Side-chain replacements in a nanobody against Moritella thioredoxin

The target was thioredoxin from Moritella: MNKDIFNVTDASFAQDVLESDVPVVVEFWAEWCEPCKLTGLNLVEAAGEYAGKIKVAKLDIGDNVSTQNKFDVRGVPTLMLFKKGKVEATSVGAMSKMKIFSFIDSAI

The starting nanobody, numbered sequentially rather than by an antibody scheme, was: QVQLQESGGGLVQPGGSLRLSCAASGSTFVLDVMGWYRQAPGKQREQVATIFIDGVAGYADSVKGRFTISRDNAKNTVYLQMNSLKPEDTAVYYCNAYRRVSTRFDLVSWGQGTQVTVSS

Every structure and binding outcome here came from prediction, not measurement.

The first mutant was F52W+D106W. Binder F52, in CDR2, lay against target W32, while D106, in CDR3, only grazed target R74 and G75. Predicted engagement of the target waned sharply. The nanobody shifted, and W106 met target P35 and formed a backbone hydrogen bond with target V76, previously the partner of binder F105. W52 still touched target W32, but hydrogen bonds to target G62 and Q68 disappeared. The added bulk may have pulled CDR3 out of register, though neither replacement was tested alone.

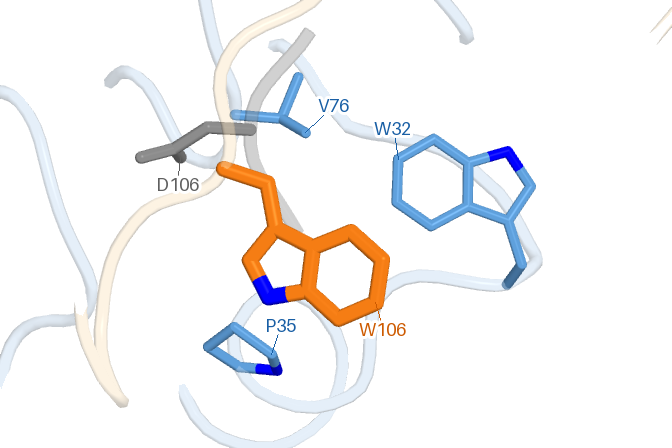
D106W near target W32, P35 and V76, with the parent overlaid on the new pose, the old side chain gray, the new one orange and target residues blue. Dashes in these pictures mark polar contacts in a single prediction; the text follows the consensus of the predictions, so the two can differ.

Y98I+F105Q replaced two CDR3 aromatics. Y98 touched target W32 and I61 and hydrogen-bonded to Q68; F105 rested on target W32, C33 and P35 alongside its backbone bond. Were the binder to take on both, the expected result would be a large loss of binding. No reliable bound arrangement emerged, perhaps because both rings had been removed from around target W32.

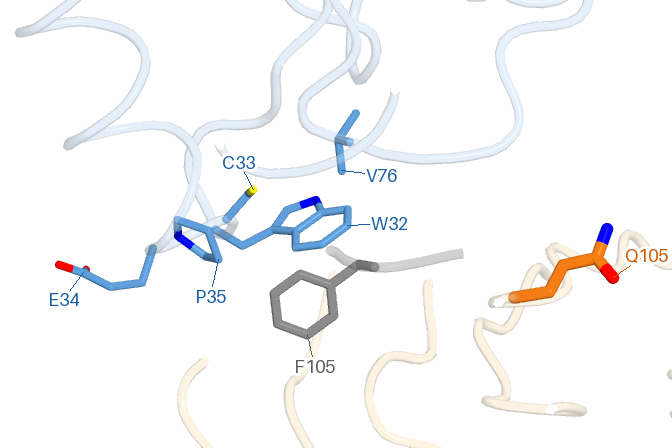
F105Q overlaid on the parent's pose, with target W32, C33, P35 and V76.

S102G removed a CDR3 side chain that had no consistent contact with the target. The computed binding call was about unchanged from the parent, so serine stayed. Glycine made no lasting contact either, suggesting that the hydroxyl contributed little.

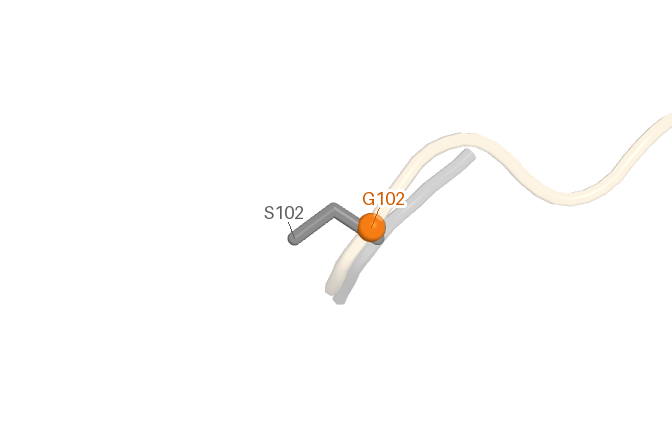
S102G, with no target residue near enough to draw.

R104D+F105E put two acids into CDR3, where R104 had touched target G93 and F105 had covered target W32, C33 and P35. In the computational screen, the pair was predicted to weaken binding greatly. The mutant could not be placed with confidence. Carboxylates are costly to strip of water and probably suited this largely nonpolar patch poorly.

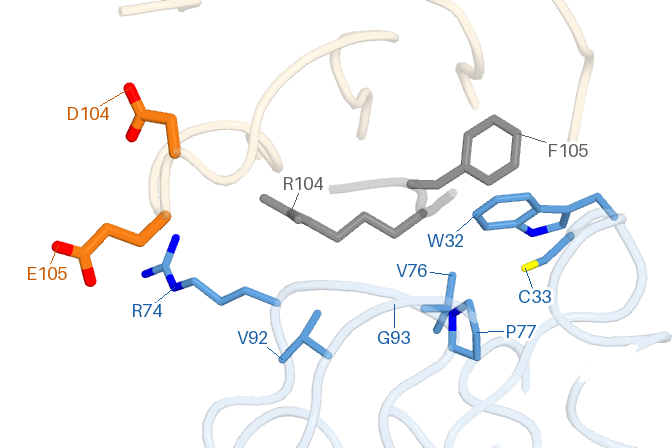
R104D+F105E overlaid on the parent's pose, near target W32, C33, V76, V92 and G93.

T103V+L107Q changed CDR3 on either side of F105. T103 touched target A94 and hydrogen-bonded to its backbone, while L107 lay along target R74, paired backbone to backbone. This mutant was predicted to bind far worse. There was no trustworthy pose to inspect, so the cause could have been the missing threonine hydroxyl, the loss of leucine's nonpolar packing, or both.

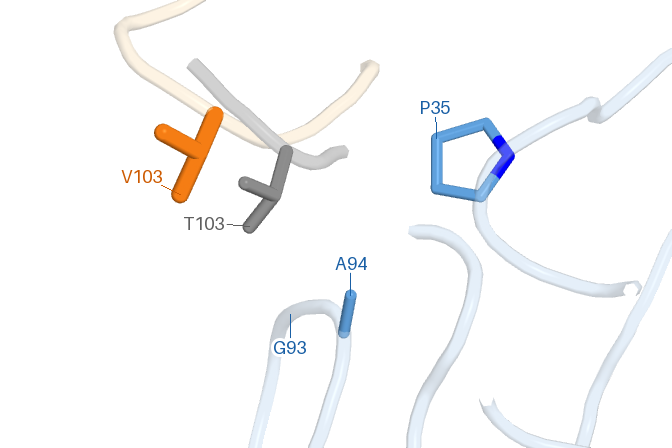
T103V overlaid on the parent's pose, beside target P35, G93 and A94.

Y98M+F105L exchanged the two CDR3 rings touching target W32 for nonaromatic, hydrophobic side chains. Modelled engagement fell steeply, and no convincing complex formed. Hydrophobicity alone was apparently insufficient at one or both positions, where a flat ring may have fitted better against the target's tryptophan.

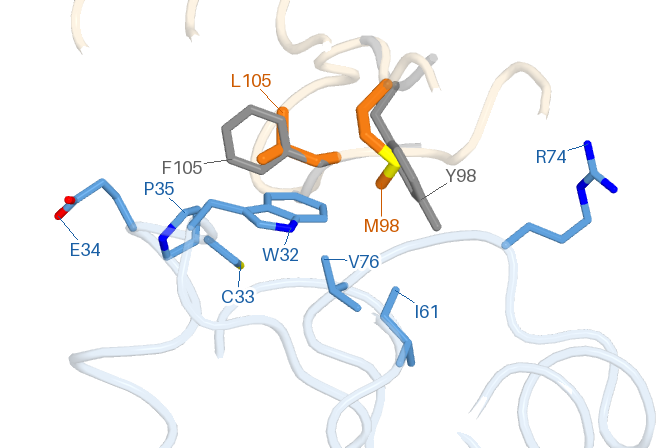
Y98M+F105L among target W32, C33, P35, I61 and V76.

F29Y added a hydroxyl to a CDR1 residue with no regular target contact. With this replacement, the binder would be expected to bind about as before, and it was not kept. Y29 also stayed off the interface, although binder R104 picked up a contact with target V92.

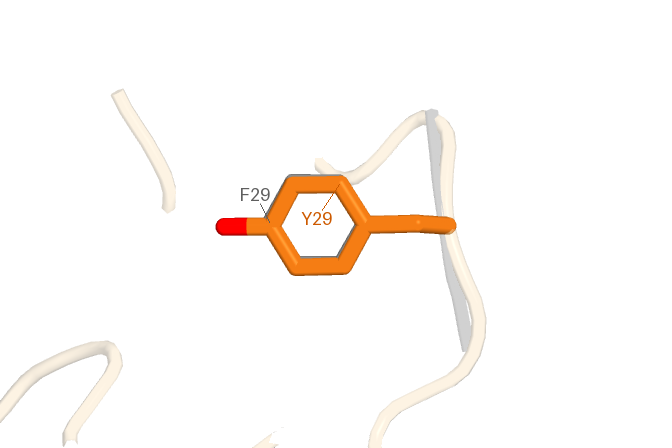
F29Y, with no target residue within drawing distance.

F105W enlarged the CDR3 ring that sat on target W32, C33 and P35. The predicted binding call was much weaker than for the parent. No dependable pose was found, but this single replacement showed that position 105 was sensitive in its own right. The indole may have been the wrong size or shape for the site.

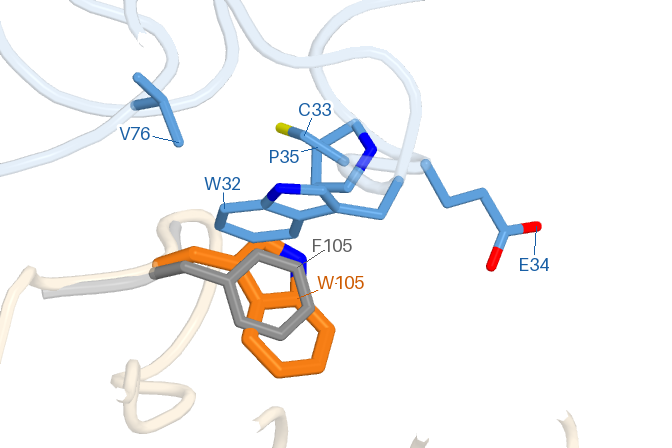
F105W beside target W32, C33, E34, P35 and V76.

Y98W enlarged the other CDR3 ring, which touched target W32 and I61 and hydrogen-bonded to Q68. The screen predicted stronger binding, and this mutant became the parent. W98 gave up the hydrogen bond, kept the packing and also reached target V76, while binder R104 gained contact with target V92. Broader coverage of nonpolar surface likely outweighed the lost polar interaction.

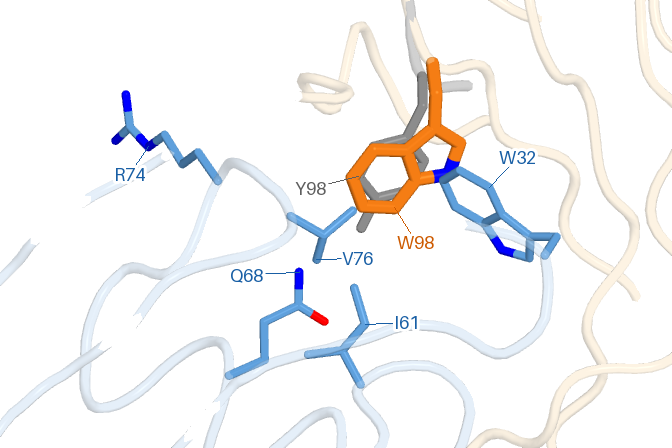
Y98W with target W32, I61, Q68, R74 and V76.

On the W98 parent, T103I replaced the threonine that touched and hydrogen-bonded to target A94. The mutant was predicted to bind worse. I103 kept the backbone pairing with target A94 and touched both it and G93, but binder R104 lost target V92. Isoleucine has no hydroxyl to offer the target backbone, and its extra packing apparently did not compensate.

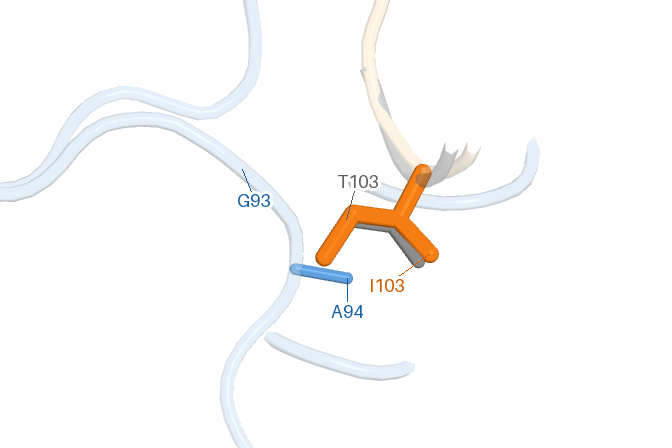
T103I next to target G93 and A94.

F105W was then tried alongside W98, in a parent whose F105 contacted target W32 and P35 and bonded to the V76 backbone. Computed engagement again dropped sharply. W105 retained those contacts and touched target C33 too, while binder T103 lost a hydrogen bond to target A94. The larger ring may have strained the loop, but the contacts hardly explained so large a loss.

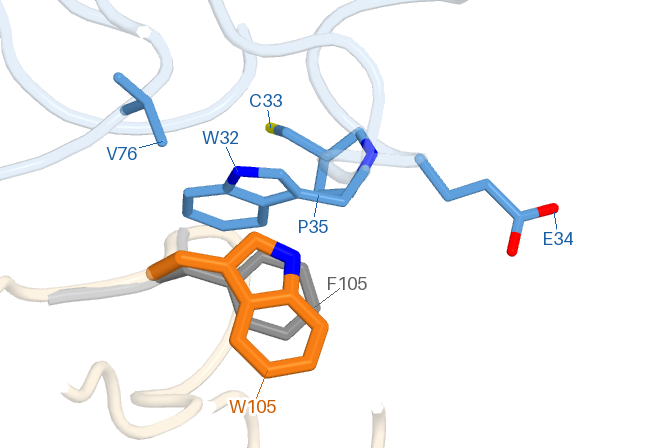
F105W in the W98 background, with target W32, C33, P35 and V76.

D106M replaced the CDR3 aspartate that just brushed target R74 and G75. Were the binder to adopt it, the predicted result would be essentially no change, so the parent stood. M106 made fuller contact with both residues. That packing may have been worth little, or may have been offset by losing a negative charge near the target's arginine.

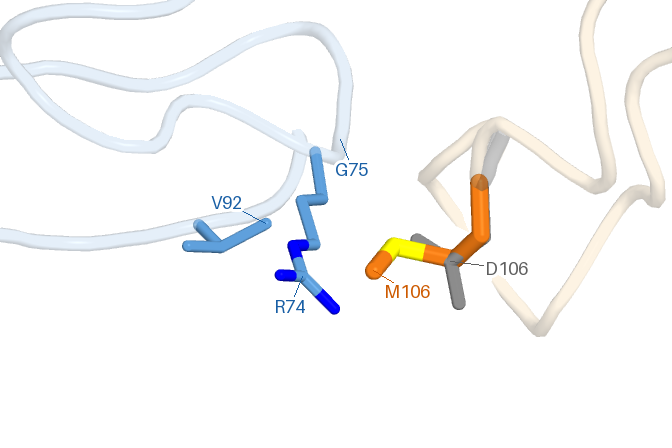
D106M near target R74, G75 and V92.

R104V+F105W shortened the side chain on target V92 and enlarged its neighbor on target W32 and P35. The computed call was far weaker binding than the parent's, with no credible placement on the target. F105W alone had already caused a large predicted loss in this parent, so valine evidently offered no rescue, though its own effect remained unknown.

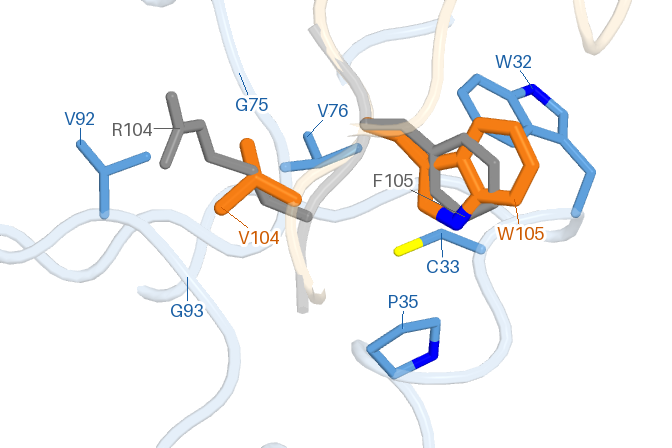
R104V+F105W among target W32, P35, V76, V92 and G93.

V101R+R104Y changed two CDR3 positions: V101 had no settled target contact, and R104 leaned on target V92. In the screen, the pair was predicted to strengthen binding, and both joined W98 in the parent. R101 remained off the interface, whereas Y104 covered target V92 and G93. Binder T103 gained target G93 but lost one hydrogen bond to A94, and the binder's L107 backbone gained one to target R74. A ring lying over the shallow surface at a glycine was a plausible explanation, but the two replacements were never separated.

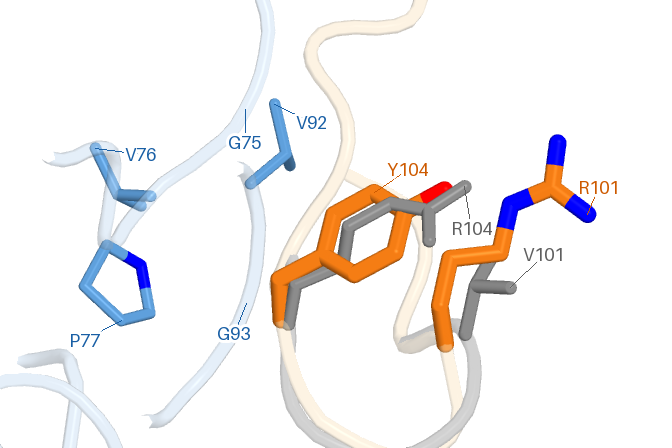
V101R+R104Y with target G75, V76, P77, V92 and G93.

F29Y+F52N combined the earlier CDR1 replacement, away from the interface, with removal of the CDR2 ring on target W32. This mutant was predicted to bind better, and it became the parent. Neither new residue held a target contact; binder Y37 also lost touch with target G62, and binder Q47 lost a hydrogen bond to target D63. The contacts did not explain the gain. F29Y alone had been computed as neutral, which pointed toward F52N, but that test used a different parent.

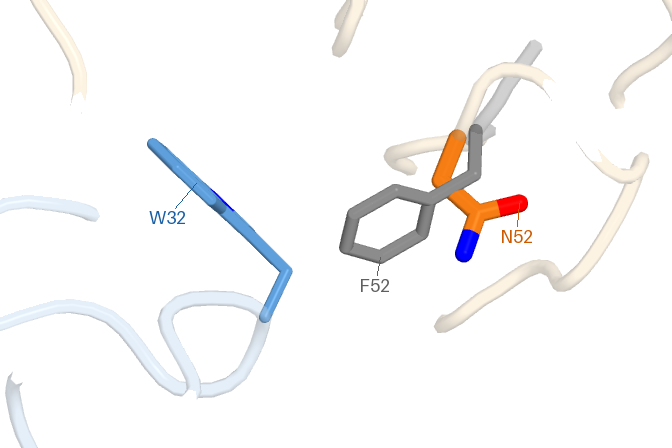
F52N and target W32.

F105A cut the ring on target W32, C33 and P35 back to a methyl group. Predicted engagement waned greatly, and the parent was retained. A105 still touched target W32 and bonded to the V76 backbone, but no longer reached C33 or P35, and binder T103 lost target G93. The backbone bond apparently could not make up for the missing ring.

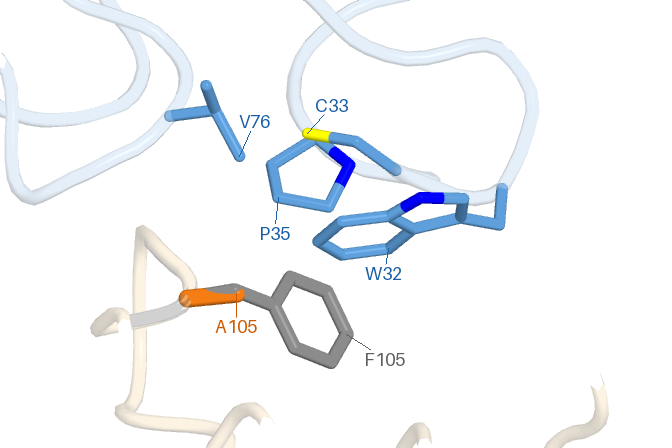
F105A facing target W32, C33, P35 and V76.

The best design carried F29Y+F52N+Y98W+V101R+R104Y and was predicted to bind far better than the start, with a confidently modelled interface: QVQLQESGGGLVQPGGSLRLSCAASGSTYVLDVMGWYRQAPGKQREQVATINIDGVAGYADSVKGRFTISRDNAKNTVYLQMNSLKPEDTAVYYCNAWRRRSTYFDLVSWGQGTQVTVSS

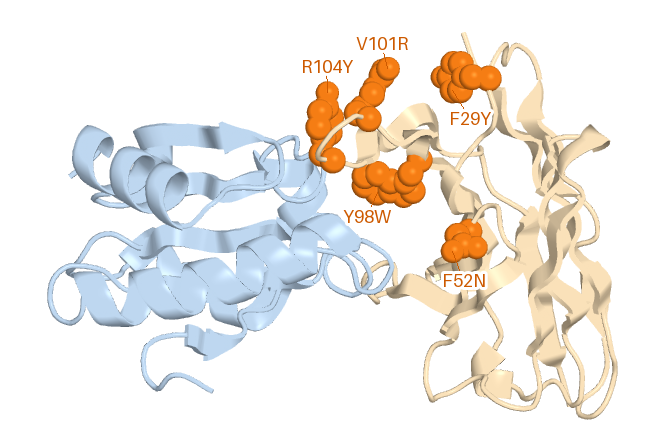
The whole final complex, with the target pale blue, the binder pale orange and side chains that differ from the start as orange spheres.

For this target, the predictions favored an interface carried mainly by CDR3: tryptophan at 98 against target W32, I61 and V76, phenylalanine at 105 over target W32, C33 and P35, and tyrosine at 104, introduced with R101, across target V92 and G93. Binder T103, F105 and L107 made backbone hydrogen bonds to target A94, V76 and R74, respectively. The supporting positions were never varied: binder V33 and T50 met target W32, framework Y37, R45 and W110 surrounded target V65, and framework Q47 bonded to target G62. An aromatic at binder 52 appeared dispensable.

The predictions argued most strongly against replacing F105, whether with something larger or smaller. They also disfavored isoleucine at 103 and, on evidence from paired replacements only, nonaromatic residues at 98, acids at 104 and 105, tryptophans at 52 and 106, and valine at 103 with glutamine at 107.